A phenylalanine on one strand of the cobalamin synthesis protein cobW-like protein from Paraburkholderia silvatlantica marks the site in this story. Its ring lies next to a helix, forming a greasy patch with charged residues around the rim. The binder is a 124-residue nanobody. Structures and effects on binding are all computed here, from how a structure prediction model scores the interface, and none is measured.

Target sequence: MTHTHDDDVMSFVYRNTTPLDQEKLDAFFGTIVSIYGASMLRYKGVLNIAGLDRRLVFHGVHMIFGADFGKAWSPNDIRETRIVFIGKQLPADIIKAGLDGCA

Starting nanobody: DVQLVESGGGLVHPGGSLRLSCAASGRTDYILEMGWFRQAPGKDREFVAAISRLINKTYYADSVQGRFTISRDNDKNSVYLQMNSLKPEDTAVYYCAAAERFSNAYKPENYDYWGRGTQVTVSS

In silico complex, binder last:
């Protein structure tokens, strides 16, 4: 009996307390949605953008992407970027390295 | 907060081209989407085109698809509308709009900031 793994789903979480540069994020997300969007079943998170006092809340399903600025960081918050990726055969190390490159 | 200033409008013959510009100033770092709407006399304001940050998604109203191109200058907080093959039906005041969200809903109520508009007239 031959078994096919066409429904295998993986997930990973990216975390970083270093603020991310908005211009680099713009370039990076455009790239990963173009290349991996069909394989990304869901991705969502909160971004800590350098120089901005509000967290950026975003979510996507494949090529469909939405975002808005959510609540401001409180003075006592530890500002953290946190993104959950869910999909098939996602290159977690490549995506995490690209996000680190936005810091 | 955010000020939007349009330029580039004018009078052009049918089949001609114009390039509109919209410069954003003020607290622009929270802008996630910019676009263009237009309003002809006696009609409702209608969507023309939009472009978003993060994934550089563009969207066009059916009536302008293939003729108009929206683009963005990341360094200058500016968007442009290249309008080719203009028709008399394109005559309107064109408004720049900006939003602190990106949601695939291209309706006036989803945009937070508006320019004063620039007149485009297409006639013989």

Numbering runs sequentially along each chain, without an antibody scheme. At the start, the nanobody's CDR1 loop rests on target Leu52, Arg54 and Phe69, CDR2 lies between the helix and that phenylalanine, target Phe65, and CDR3 follows the strand onward to target Asp68. Each step mutates the nanobody and is compared with the parent, the best design so far.

The first step, p.Tyr30Met + p.Leu54Lys + p.Ile55Ser + p.Glu100Arg, is inferior by the score. The variant has no reliable pose, so only the parent's contacts offer clues. Binder Leu54 and Ile55 in CDR2 both cover target Phe65, which probably suits neither a charge nor a small hydroxyl. Binder Arg100 also replaces the salt bridge partner of target Arg54 with a like charge.

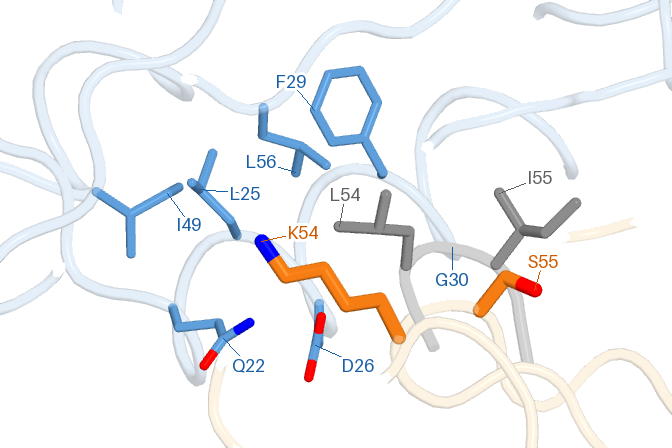
Binder p.Leu54Lys + p.Ile55Ser laid onto the parent's pose near target Asp26, Phe29 and Leu56, with old side chains gray, new ones orange and target residues blue. Each close-up shows one of several predicted models, with close polar atoms joined by dashes; the description keeps to bonds found in a majority of the models.

Next, p.Asp29Ser + p.Tyr30Trp gives a large predicted loss, and the model cannot place the variant with confidence. In the parent, binder Tyr30 lies against target Leu52, Arg54 and Phe69 and hydrogen bonds to the backbone of target Asp53 and Arg54. Tryptophan is bulkier and lacks the hydroxyl, though the change at binder Asp29, which touches target Leu52, may also contribute.

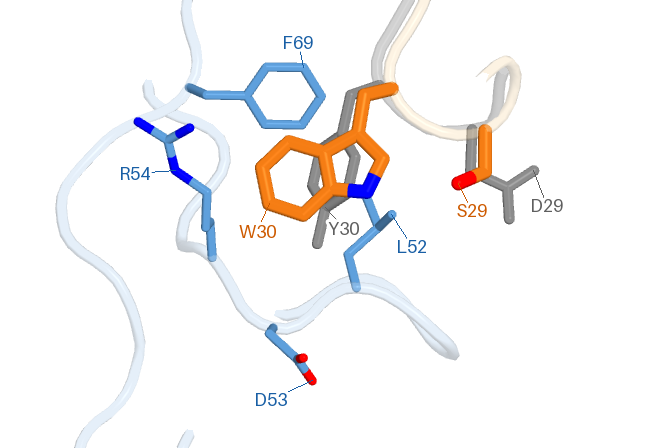
Binder p.Tyr30Trp + p.Asp29Ser with target Leu52, Asp53, Arg54 and Phe69.

The calculation strongly disfavors p.Asp29Met + p.Tyr30Asp + p.Arg101Tyr. Again the pose is uncertain. Aspartate at binder position 30 gives up the ring and brings a negative charge near target Asp53, while tyrosine at 101 removes a positive charge beside target Asp68. Either could hurt.

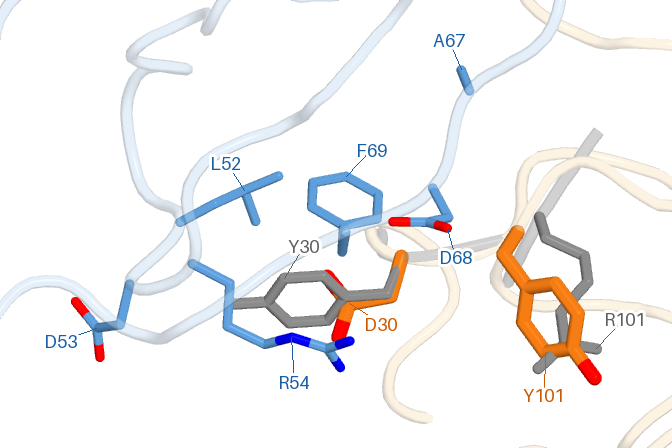
Binder p.Arg101Tyr + p.Tyr30Asp overlaid on the parent's pose, with target Asp53, Arg54, Asp68 and Phe69.

In CDR2, p.Arg53Gln + p.Ile55Glu is expected to reduce affinity sharply. No dependable complex emerges. Binder Arg53 normally hydrogen bonds to target Gln22 and forms a salt bridge with target Asp26, which neutral glutamine cannot reproduce. Glutamate, meanwhile, seems a poor match for target Val33 and Phe65, the nonpolar neighbors of binder Ile55.

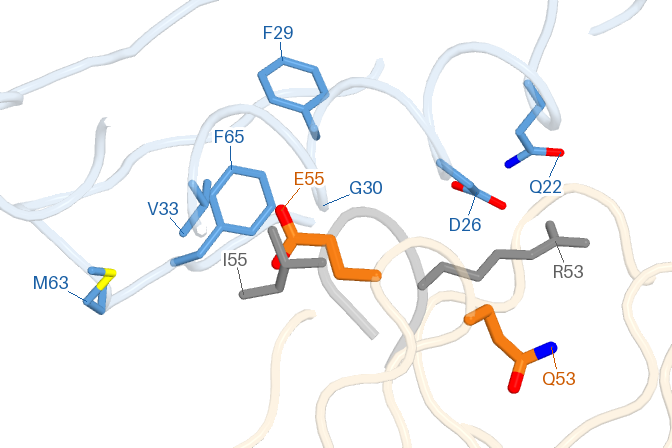
Binder p.Ile55Glu + p.Arg53Gln set on the parent's pose beside target Gln22, Asp26, Val33 and Phe65.

With p.Tyr30Val + p.Leu54Val + p.Glu100Ser, the design is far inferior by the score and its placement is unresolved. All three side chains shrink. Valine may fall short of target Leu56 and Phe65, which binder Leu54 reaches, but the Tyr30 ring and the Glu100 charge vanish too, so the blame cannot be divided.

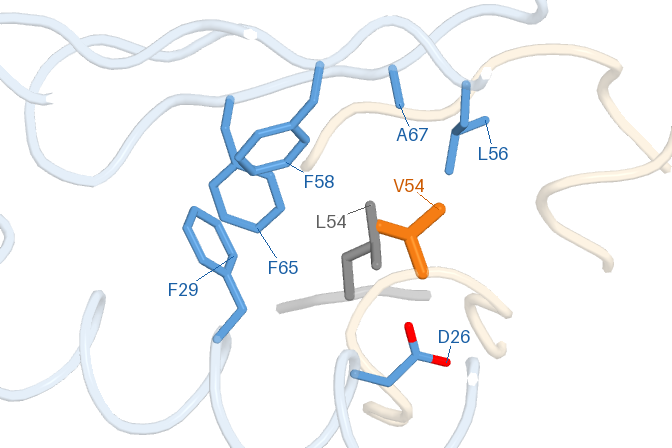
Binder p.Leu54Val among target Phe29, Leu56, Phe58 and Phe65.

The step p.Tyr30Leu + p.Arg53Pro + p.Phe102Tyr also brings a large predicted loss, without a trustworthy pose. Leucine and proline cannot make the side-chain hydrogen bonds of binder Tyr30 and Arg53, and proline restricts the CDR2 backbone. That leaves little to conclude about adding a hydroxyl to binder Phe102, which sits on target Phe65 and Gly66.

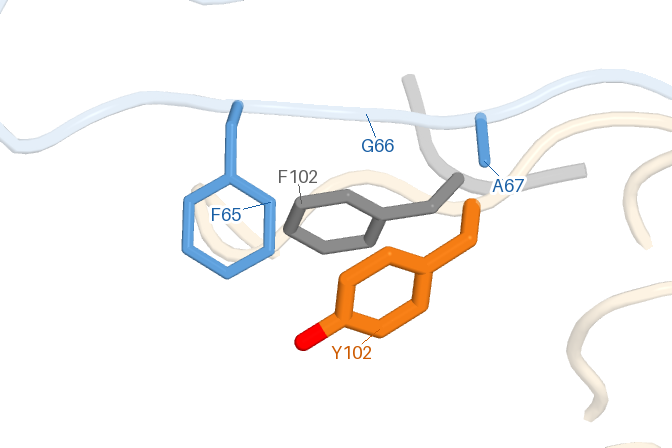
Binder p.Phe102Tyr next to target Phe65, Gly66 and Ala67.

The combination p.Leu32Lys + p.Arg53Glu + p.Phe102Leu is heavily disfavored by the calculation. The binding mode is again unclear, but two charges look misplaced. Lysine replaces a CDR1 leucine nestled against target Leu56 and Phe69, and glutamate at binder position 53 would face the like charge of target Asp26.

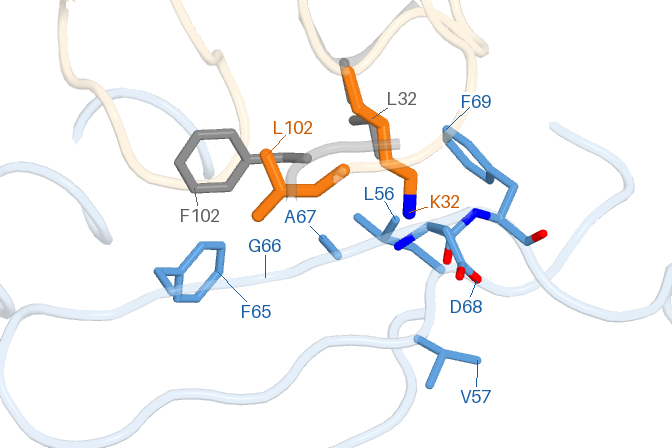
Binder p.Phe102Leu + p.Leu32Lys superposed on the parent's pose, with target Leu56, Phe65, Ala67 and Phe69.

The pair p.Asp29Ser + p.Ala105Val is a predicted gain and becomes the parent. Binder Ser29 only grazes target Gln22 and Leu52, and CDR3 position 105 has no lasting contact before or after. Elsewhere, binder Leu54 adds contacts with target Phe29 and Leu47. Binder Ile55 loses target Val33, binder Phe102 loses target Gly66, and the salt bridge from binder Glu100 disappears. Better burial of Leu54 may outweigh these losses. Since Ser29 is tolerated here, Trp30 becomes the likelier culprit in the second step.

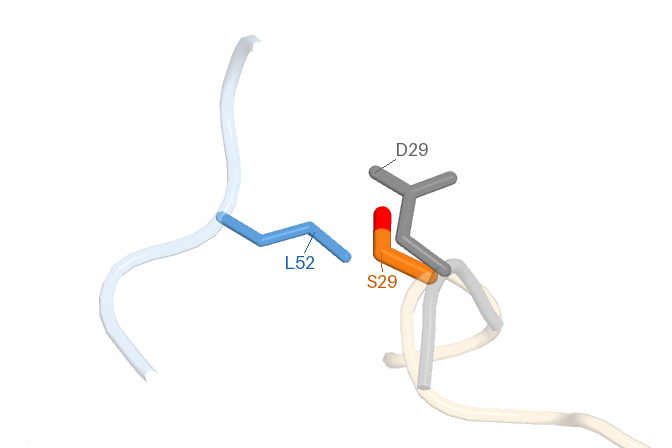
Binder p.Asp29Ser beside target Leu52.

On this parent, p.Ile55Asn + p.Lys57Val is expected to reduce affinity. Binder Asn55 still touches target Phe65, but offers the ring a polar amide, and Val57 loses the lysine's faint contact with target Met63. Binder Phe102 gains target Gly66 and Ala67, while binder Leu54 slips away from target Phe29 and Leu47. Poorer nonpolar packing by CDR2 is a plausible cause.

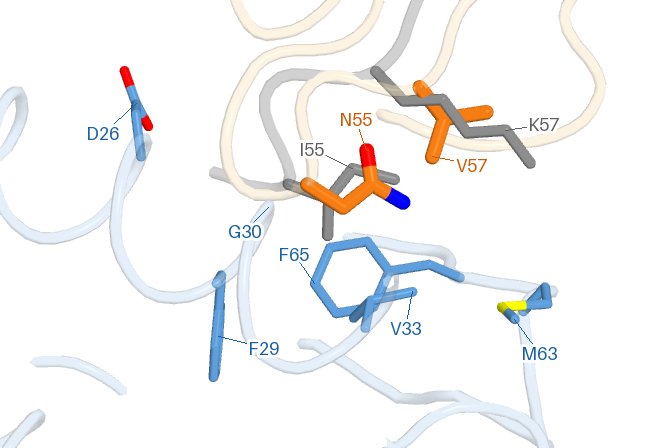
Binder p.Ile55Asn + p.Lys57Val with target Val33, Met63 and Phe65.

The calculation favors p.Glu33Thr + p.Phe102Ile + p.Lys107Leu, and all three are carried forward. Only binder position 102 touches the target steadily. Isoleucine keeps the backbone hydrogen bond to target Ala67 and extends its packing from target Phe65 to Gly66 and Ala67, suggesting a closer fit along the strand. Binder Ile55 regains target Val33 and binder Asn56 bonds to the backbone of target Asp26, although binder Leu54 loses target Phe29. No single mutation can claim the credit.

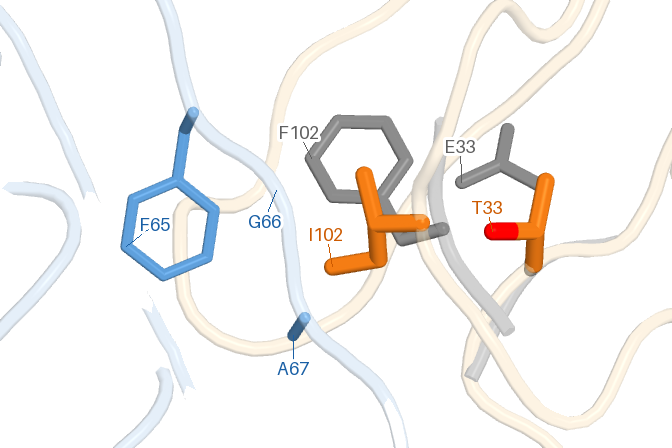
Binder p.Phe102Ile + p.Glu33Thr with target Phe65, Gly66 and Ala67.

Then p.Met34Thr + p.Ser52Val + p.Ser103Gly + p.Pro108Leu is superior by the score and becomes the parent. These positions span all three binder loops, yet none holds a steady contact with the target in either design. The contacts do not explain the result, though a change in loop shape or flexibility is possible.

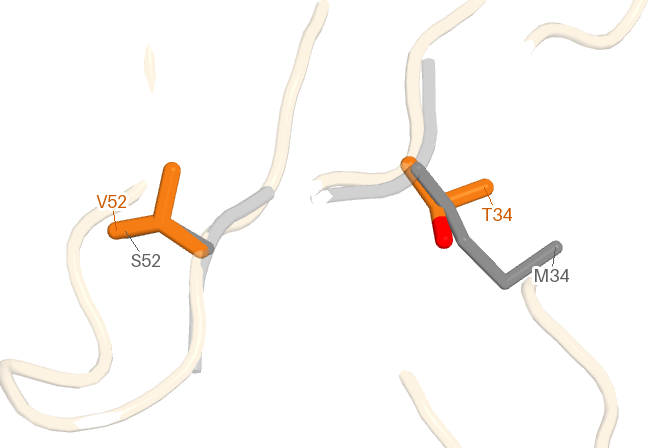
Binder p.Met34Thr + p.Ser52Val, with no target residue close enough to draw.

A large predicted loss follows from p.Tyr30Phe + p.Lys57Leu + p.Glu100Arg + p.Arg101Ile. Binder Phe30 stays on target Arg54 and Phe69 but loses target Leu52 and, lacking a hydroxyl, the bond to the backbone of target Asp53. Binder Ile101 still touches target Asp68, without a complementary charge. Positions 57 and 100 had only marginal contacts, and binder Arg53 loses its hydrogen bond to target Gln22. The missing polar interactions probably add up.

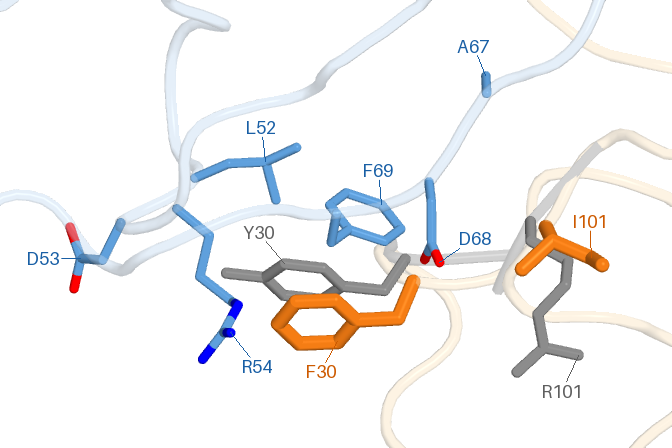
Binder p.Tyr30Phe + p.Arg101Ile near target Leu52, Asp53, Arg54, Asp68 and Phe69.

The step p.Arg53Leu + p.Glu100Leu is disfavored by the calculation. Binder Leu53 still rests on target Asp26, but the salt bridge and the hydrogen bond to target Gln22 are gone, and binder Asn56 no longer packs against that aspartate. Binder position 100 merely brushes target Asp68 and Phe69 either way, so the arginine is the likelier source of the loss.

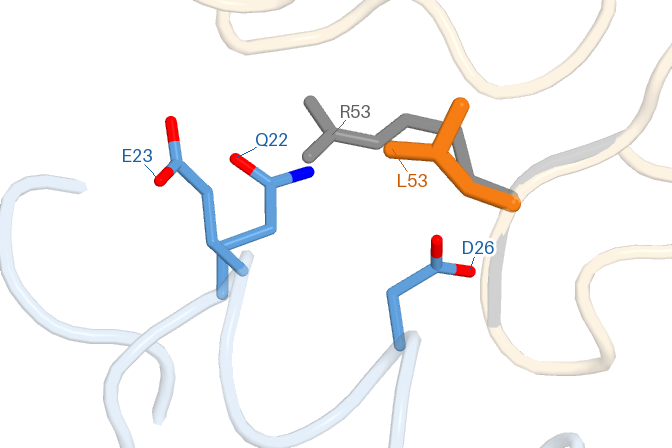
Binder p.Arg53Leu facing target Gln22, Glu23 and Asp26.

Introducing p.Tyr30His + p.Leu54Asp is expected to reduce affinity greatly, and no convincing pose is found. In the parent, binder Leu54 sits among target Leu47, Leu56 and Phe65, where burying a carboxylate should be costly, especially close to target Asp26. Histidine at binder position 30 may also be too short for the tyrosine's hydrogen bond.

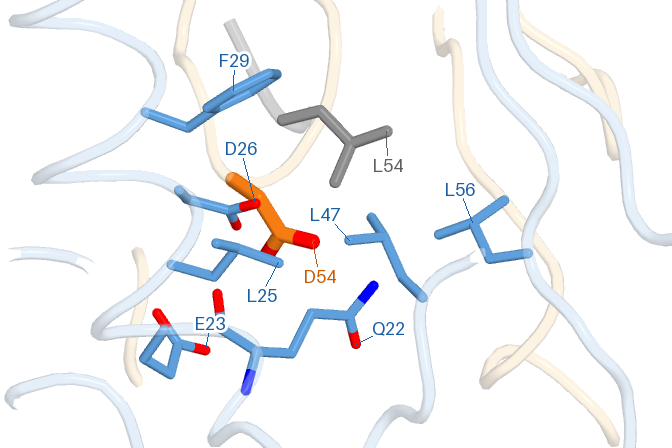
Binder p.Leu54Asp laid onto the parent's pose near target Asp26, Phe29, Leu47 and Leu56.

The double lysine variant, p.Tyr30Lys + p.Arg53Lys, is far inferior by the score. Binder Lys30 retains only a glancing contact with target Phe69, and Lys53 hardly reaches target Gln22 and Asp26. Positive charge alone does not preserve the salt bridge here, perhaps because it takes arginine's longer reach and broad guanidinium group to engage both helix residues.

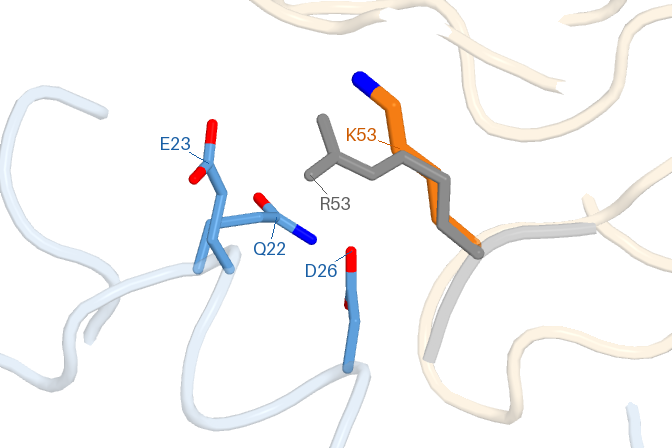
Binder p.Arg53Lys with target Gln22, Glu23 and Asp26.

For p.Tyr30Phe + p.Arg53Ser + p.Arg101Ile, the predicted loss is large. Binder Phe30 again loses target Leu52 and Asp53, and Ile101 again meets target Asp68 without a charge. Binder Ser53 is too short to do more than skim target Gln22 and Asp26, and framework Asn74 stops packing against target Glu23. Both the helix and the loop of the target appear less firmly held.

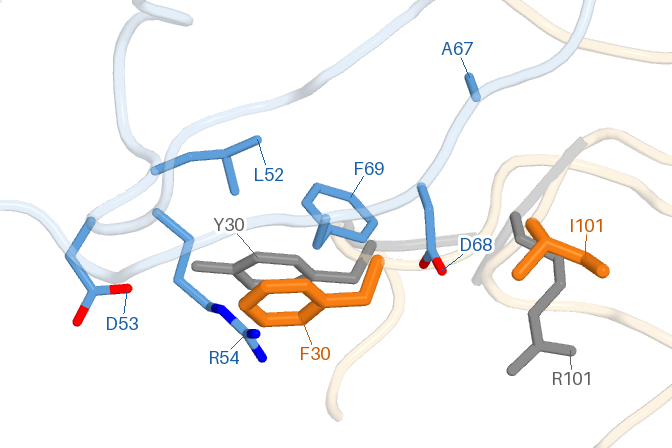
Binder p.Tyr30Phe + p.Arg101Ile alongside target Leu52, Asp53, Arg54, Asp68 and Phe69.

The calculation disfavors p.Ile55Leu + p.Ile102His. Binder Leu55 keeps target Val33 and Phe65 but misses target Phe29, which the parent's isoleucine now reaches. Binder His102 keeps the backbone bond to target Ala67 but loses target Gly66. Each gives up some packing, hinting that side-chain shape matters around target Phe65.

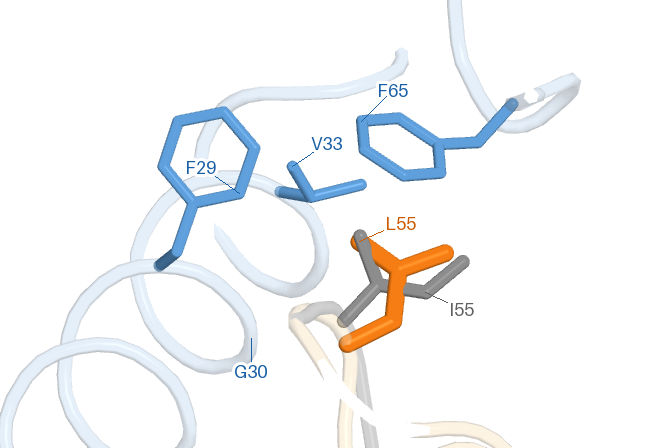
Binder p.Ile55Leu among target Phe29, Gly30, Val33 and Phe65.

The step p.Thr34Met + p.Ile55Ala + p.Ile102Phe + p.Gly103Ser is expected to reduce affinity substantially. Three mutations restore starting residues, of which only Phe102 touches the target, giving up packing on target Gly66 and Ala67. Binder Ala55 loses target Phe29 and Val33, binder Leu54 loses its backbone bond to target Gly30, and binder Asn56 stops packing on target Asp26. Binder Leu54 does gain target Phe29, and binder Glu100 bonds to target Arg54 and the Phe69 backbone, but apparently these cannot make up for the losses.

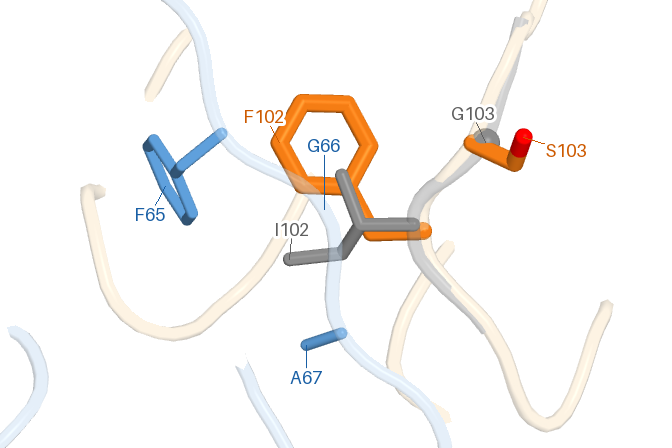
Binder p.Ile102Phe + p.Gly103Ser with target Phe65, Gly66 and Ala67.

The best design overall is therefore the one from the eleventh step, carrying p.Asp29Ser + p.Glu33Thr + p.Met34Thr + p.Ser52Val + p.Phe102Ile + p.Ser103Gly + p.Ala105Val + p.Lys107Leu + p.Pro108Leu. It is far superior to the start by the score, and its interface is predicted with confidence.

Final nanobody: DVQLVESGGGLVHPGGSLRLSCAASGRTSYILTTGWFRQAPGKDREFVAAIVRLINKTYYADSVQGRFTISRDNDKNSVYLQMNSLKPEDTAVYYCAAAERIGNVYLLENYDYWGRGTQVTVSS

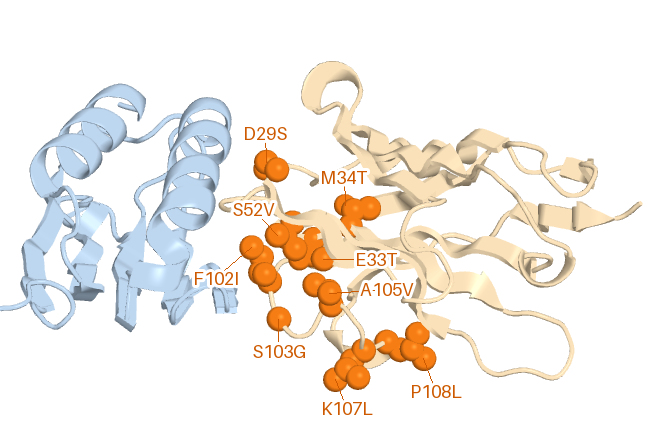
The whole final complex, with the target pale blue, the binder pale orange and side chains that differ from the start as orange spheres.

What does this target want? Every step combines mutations, so preferences at single positions are inferred. The predictions favor a nonpolar center: binder Leu54 against target Leu47, Leu56 and Phe65, binder Ile55 against target Phe29, Val33 and Phe65, and binder Leu32 against target Leu56 and Phe69. Binder Ile102 completes it along the strand, with a backbone bond to target Ala67.

At the rim, they favor tyrosine at binder position 30, with its ring on target Arg54 and Phe69 and a hydrogen bond to the Asp53 backbone, and arginine at 53 to engage target Gln22 and Asp26. Binder Asn56, Asn74 and Arg101 add support at target Asp26, Glu23 and Asp68, respectively, while the salt bridge from binder Glu100 appears dispensable. The calculations argue against charged, polar or smaller side chains at binder positions 54 and 55, lysine at 32, and even conservative replacements of Tyr30 and Arg53. They leave the most room for change in loop residues that make little or no contact with the target.